# Fitting a minibinder to a phage head completion protein

An arginine sits on a loop of this target, a phage head completion protein from Bacillota, offering a positive charge beside a patch of nonpolar side chains. A 93-residue minibinder is modelled against this site.

Target: MSVNSRMKEVDIYELTEQTSKSGAKKQEWNKIKTILASIYQANQFTSVDNYRNVETTHQALTHYKGLIARKYRVIQGDNKYEVLSIDNNHRLAVISLKEVKLW

Starting binder: SQQFFIEIESDGPESEEEIDQILEKLIRELKLKFGDKVLLDKKSTNGLLIKATTNIIRVILLLADFADEYDVDVDLYPFEEVKDKYGLEPINQ

Here is the predicted structure of the unmutated complex.
Amino acid sequence: MSVNSRMKEVDIYELTEQTSKSGAKKQEWNKIKTILASIYQANQFTSVDNYRNVETTHQALTHYKGLIARKYRVIQGDNKYEVLSIDNNHRLAVISLKEVKLW
Amino acid sequence: SQQFFIEIESDGPESEEEIDQILEKLIRELKLKFGDKVLLDKKSTNGLLIKATTNIIRVILLLADFADEYDVDVDLYPFEEVKDKYGLEPINQ
């Protein structure tokens, strides 16, 4: 018993910060996991947001519920996304995404 | 608004009539939850075309709960991907 929503591999990157021995801060995006997810275009607003605060362009569905509220990026082939929010309160995790062109 | 084709599958012993009854239950649950924000067109005993003006993610979340409740698999395809395979006509409104 499952929903087959055409889940495919996507790469999850996490932003980490290191301080060098000289005291300089360095931020790096590190791939932490590949998960199965499906990504859909979205046109939703949350009930607590107005237009200026809603940046969601896509949403991902996944069975994986291990993403904690930290800074993530999602990459699938040439498509790149910033994670805006993660909702683990359903049978599937719902990840709100903003598509970006800059990587 | 995009259209999607929903297909119920089971590896279990269910007859075609039992699958048809499960699909009819799915149609009722979709209408109950979404009302006029979904348009539904039953295409076979296990196949249903949907046109949603609501976020399709909300529909998929219902499908996930339904699949678990009735111990079936539920497939969802973009209409354009499968229309020729199944000879589908789009929902018009």

That arginine is the target's R91. The binder's second helix lies across it and the target's Y40, L61 and V94, while the binder's fourth strand pairs with the target's backbone at S2 and N4.

All structures and binding outcomes here are computed predictions, not measurements. Each mutant is compared with the parent sequence, the best design up to that point. Mutations always refer to the binder.

## 1. A67Y

A67, on the second helix, rests against the target's S2. With A67Y, the modelled complex seems far more loosely bound. No reliable pose emerges; perhaps the ring is too large for this space.

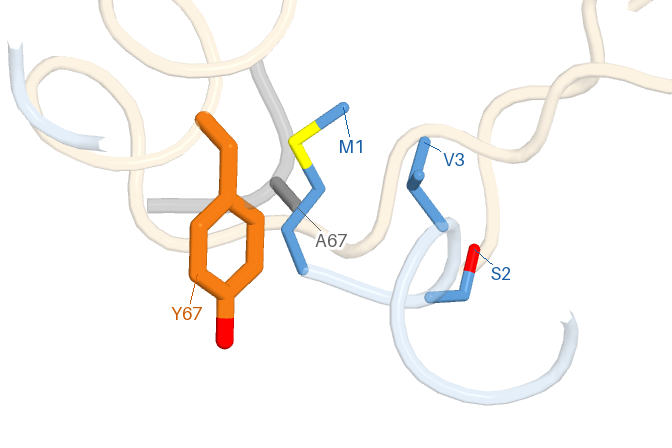
A67Y beside the target's M1, S2 and V3, with the old side chain gray, the new one orange and target residues blue. The close-ups each come from a single predicted structure, whose polar contacts are dashed; only those that persist from model to model count as bonds in the text.

## 2. L61N

The binder's L61, on the same helix, touches the target's H90 and V94. With L61N, the binder is expected to bind far less tightly. Its placement becomes uncertain, plausibly because a polar amide replaces leucine's nonpolar contact.

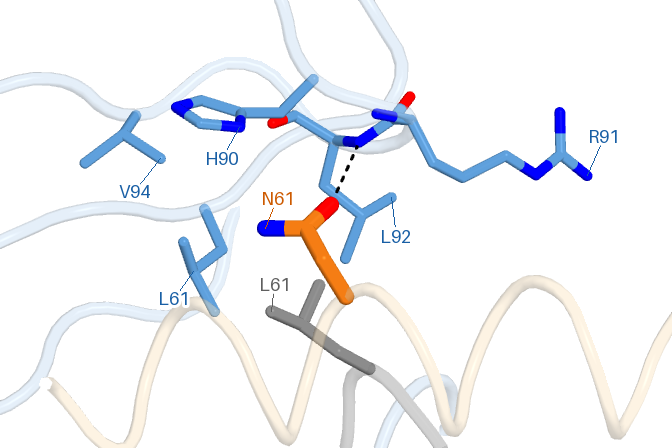
L61N with the target's L61, H90, R91, L92 and V94.

## 3. E81Y

E81, on the third helix, forms a salt bridge with the target's R6. With E81Y, the binder appears in prediction to bind far less tightly. There is no dependable pose to inspect, but losing the negative charge is a likely cause.

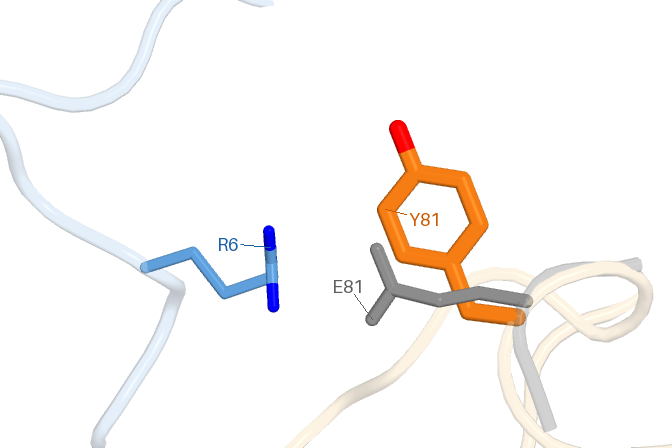
E81Y, overlaid on the parent's pose, near the target's R6.

## 4. A64D

A64, on the second helix, lies against the target's V3 and L92. With A64D, the modelled complex seems more tightly bound. Aspartate keeps both contacts, hydrogen-bonds to V3's backbone and forms a salt bridge with R91, which also bonds to the binder's backbone here. These polar partners probably repay the cost of drawing a charge out of water. This mutant becomes the parent sequence.

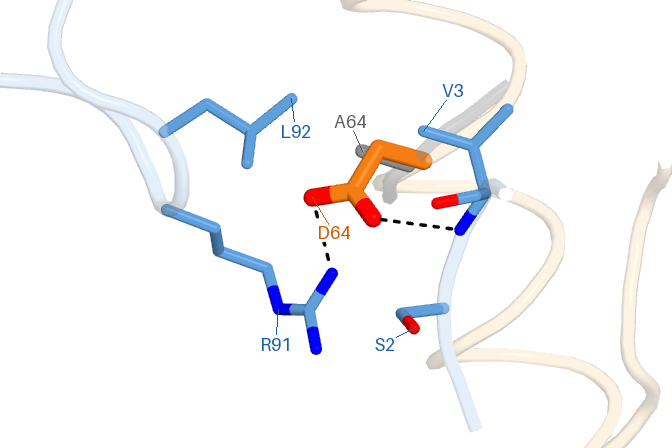
A64D among the target's S2, V3, R91 and L92.

## 5. D73N and V74I

On the fourth strand, D73 only grazes the target's M1 and S2, while V74 touches V3 and pairs with the backbone of S2 and N4. With both mutations, the binder is expected to bind more tightly.

I74 keeps valine's contacts, and N73 meets M1 and hydrogen-bonds to S2's backbone. The binder's D11 and D71 also reach M1, and its Q2 bonds to the backbone of the target's Q41. A better hold on the target's N-terminus may explain the gain, though neither mutation can be credited alone. Both join the parent sequence.

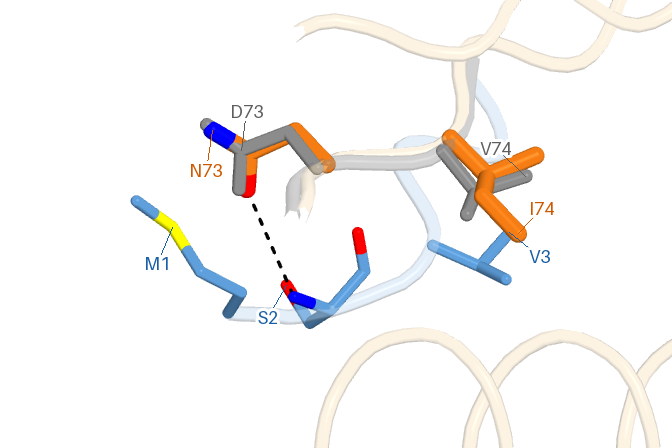
D73N and V74I alongside the target's M1, S2 and V3.

## 6. A67M

A67 still sits against the target's S2. With A67M, the binder appears in the model to bind far less tightly. Methionine touches the target's V3 instead, and the binder shifts, losing hydrogen bonds to the target's Q41 and N43. Together with A67Y, this suggests room for only a small side chain.

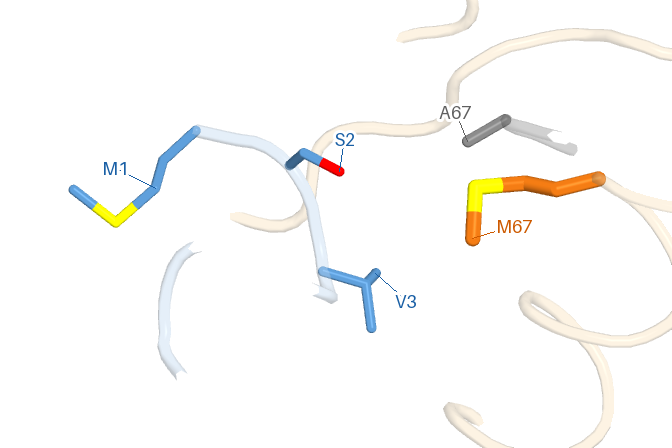
A67M near the target's M1, S2 and V3.

## 7. D65Q and N73Y

D65, on the second helix, hardly reaches the target's R91; N73 contacts its M1 and S2. With both mutations, the modelled complex seems about as tightly bound. Q65 finds no lasting partner, and Y73 touches M1 without the hydrogen bond to S2. Both positions may be tolerant, or the effects may cancel. Neither mutation is kept.

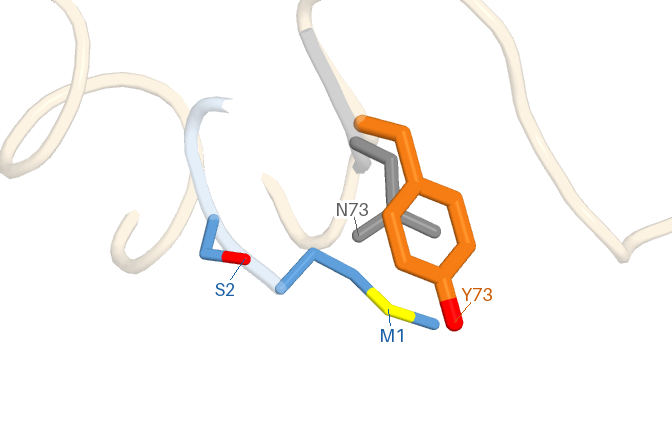
N73Y with the target's M1 and S2.

## 8. D68F

D68, on the second helix, lies against the target's R91 and forms a salt bridge with it. With D68F, the binder is expected to bind about as tightly. Phenylalanine still touches R91. Aromatic rings can interact favorably with arginine, which may offset the missing bridge. The parent keeps D68.

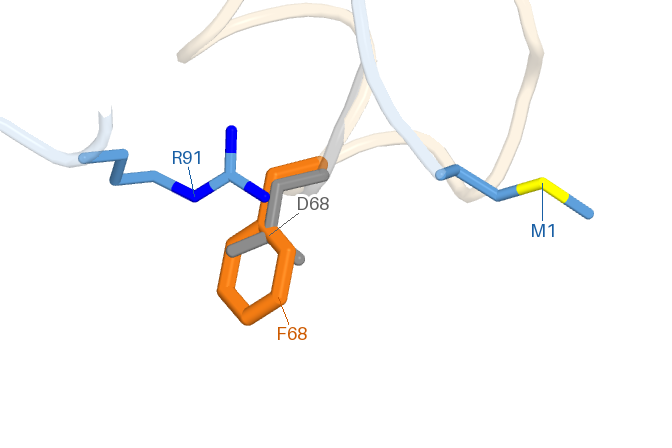
D68F with the target's M1 and R91.

## 9. D64R and D71M

D64 engages the target's V3, R91 and L92, while D71, in a loop, touches its M1. With both mutations, the binder appears in prediction to bind far less tightly, and no trustworthy pose results. Repulsion between R64 and the target's R91 is a reasonable suspect, but D71M may contribute.

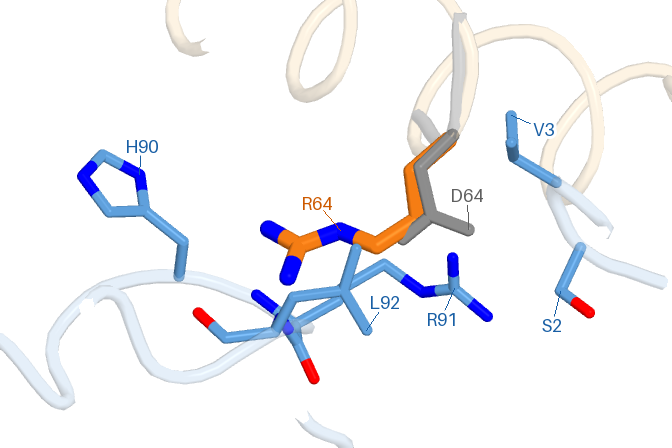
D64R, overlaid on the parent's pose, near the target's V3, R91 and L92.

## 10. I74Y and E81D

I74 touches the target's V3 and pairs with S2 and N4; E81 bridges to its R6. With both mutations, the modelled complex seems more loosely bound. The binder moves, Y74 pairs with V3's backbone instead, and D81 loses steady contact with the target. The ring may force the strand out of register, and aspartate may be too short for R6, but their effects cannot be separated.

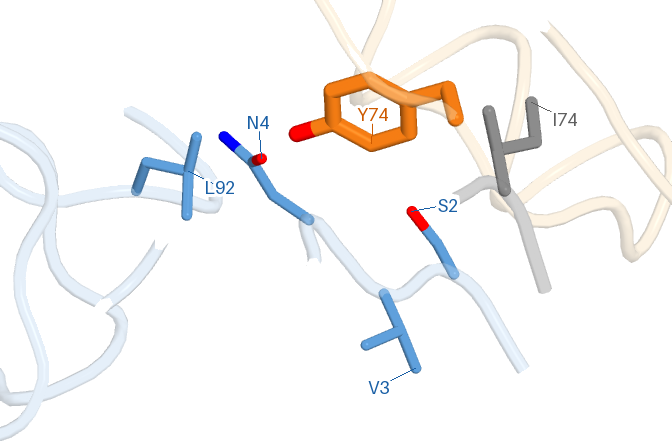
I74Y among the target's S2, V3, N4 and L92.

## 11. N55V

N55, in the loop before the second helix, hydrogen-bonds to the target's Q59. With N55V, the binder is expected to bind less tightly. Valine makes no persistent contact, and neighboring T54 loses its backbone bond to the target's N43. This polar edge seems to need a hydrogen-bonding side chain.

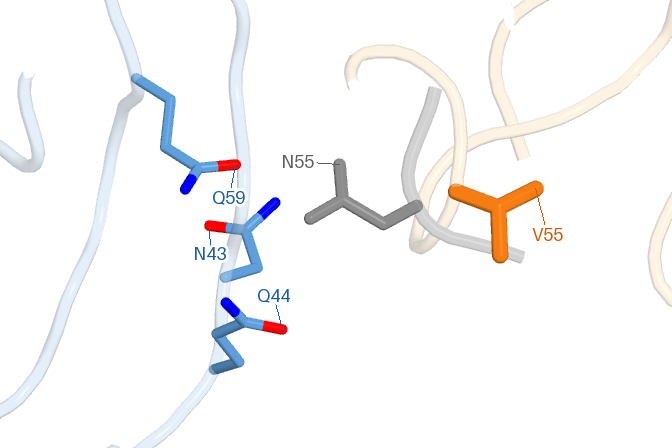
N55V near the target's N43, Q44 and Q59.

## 12. L61I

The binder's L61 spans the target's H90 and V94. With L61I, the binder appears in the model to bind less tightly. Isoleucine keeps H90 but misses V94. It is as nonpolar as leucine but branches nearer the backbone, so shape probably matters here as well as chemistry.

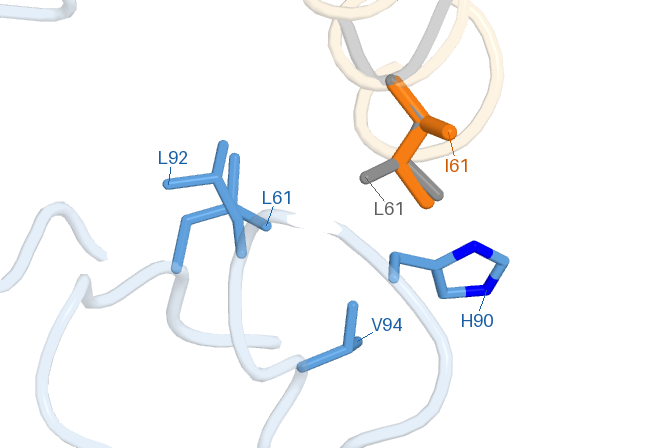
L61I with the target's L61, H90, L92 and V94.

## 13. D64N

D64 contacts the target's V3 and L92 and bridges to R91. With D64N, the modelled complex seems far more loosely bound. Asparagine preserves the V3 contacts but loses R91 and L92. Since the two side chains are nearly the same shape, the negative charge is probably what counts.

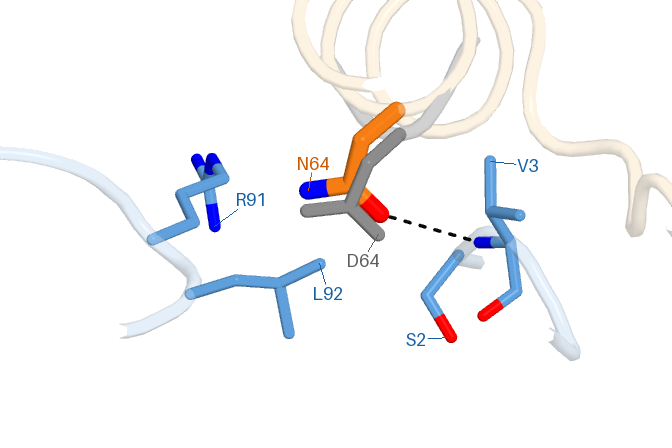
D64N among the target's S2, V3, R91 and L92.

## 14. L63H

L63, on the second helix, only brushes the target's V3. With L63H, the binder is expected to bind far less tightly, and its position is unresolved. So faint a contact does not explain this; histidine may disturb the binder's own core.

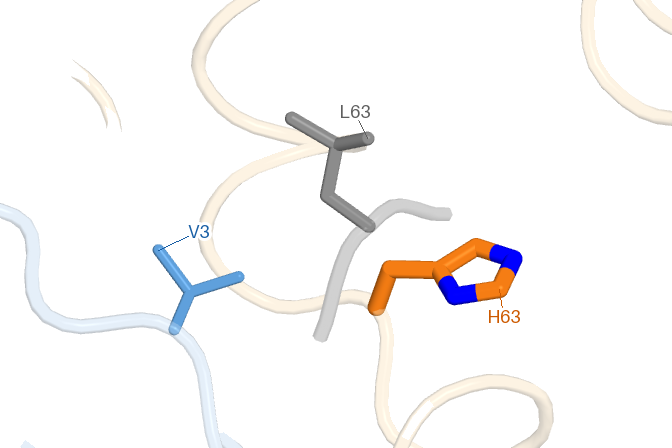
L63H, overlaid on the parent's pose, near the target's V3.

## 15. Y77D

Y77, on the fourth strand, leans on the target's R6. With Y77D, the binder appears in prediction to bind about as tightly. Aspartate forms a salt bridge with R6, apparently an even trade for the ring's contact. Y77 stays.

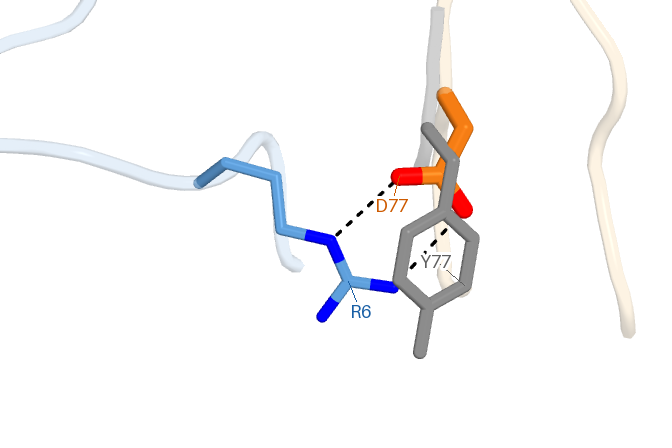
Y77D beside the target's R6.

## 16. D68E

D68 pairs its charge with the target's R91. With D68E, the modelled complex seems about as tightly bound. Glutamate keeps both the contact and the bridge, suggesting that this position accommodates extra length. The parent is unchanged.

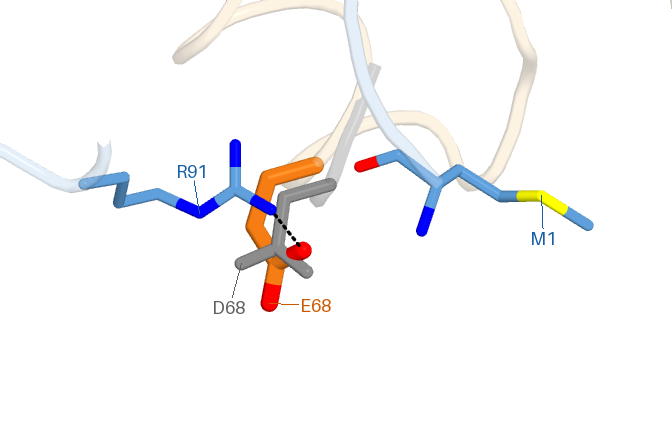
D68E with the target's M1 and R91.

## 17. I57V

I57, on the second helix, nestles among the target's Y40, Q59, L61 and V94. With I57V, the binder is expected to bind more tightly. Valine touches the same residues, so the contacts do not explain the gain; being one carbon smaller may ease crowding. The mutation is kept.

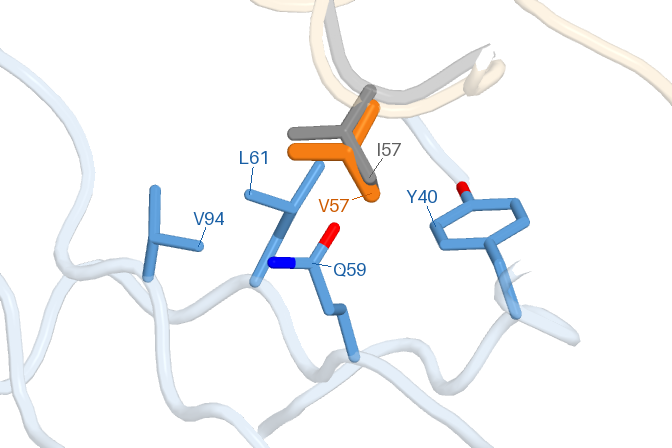
I57V among the target's Y40, Q59, L61 and V94.

## What the target wants

The best design carries I57V, A64D, D73N and V74I. It is predicted to bind far more tightly than the starting binder, through a confidently modelled interface.

Best binder: SQQFFIEIESDGPESEEEIDQILEKLIRELKLKFGDKVLLDKKSTNGLLIKATTNIVRVILLLDDFADEYDVNIDLYPFEEVKDKYGLEPINQ

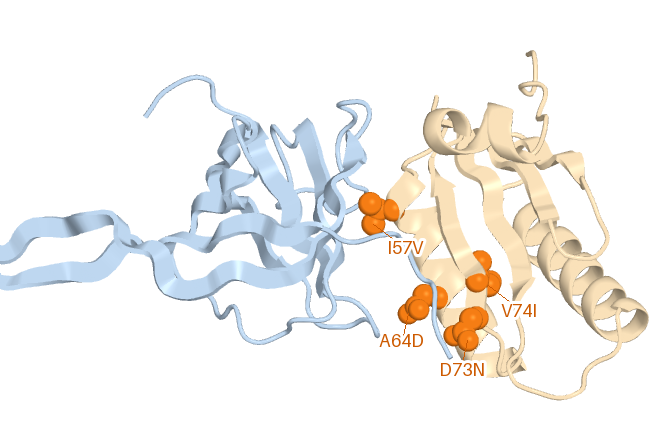
The whole complex, with the target pale blue, the binder pale orange and side chains that differ from the start as orange spheres.

The predictions favor a helix that lays nonpolar side chains over the target's Y40, L61 and V94: the binder's I56 and I60, a compact valine at 57 and leucine at 61. They favor aspartate at binder position 64, reaching both the target's R91 and V3's backbone, whereas position 68 accepts either acid or phenylalanine.

Around this center, the binder's N55 bonds to the target's Q59, and E81 pairs with the target's R6. The fourth strand follows the target's N-terminus, with N73 and I74 favored as a pair.

The predictions argue against bulk at binder position 67, asparagine or isoleucine at 61, histidine at 63, valine at 55, and giving up the negative charge at 64 or 81. A ring at 74 is also suspect, though it appears only alongside another mutation.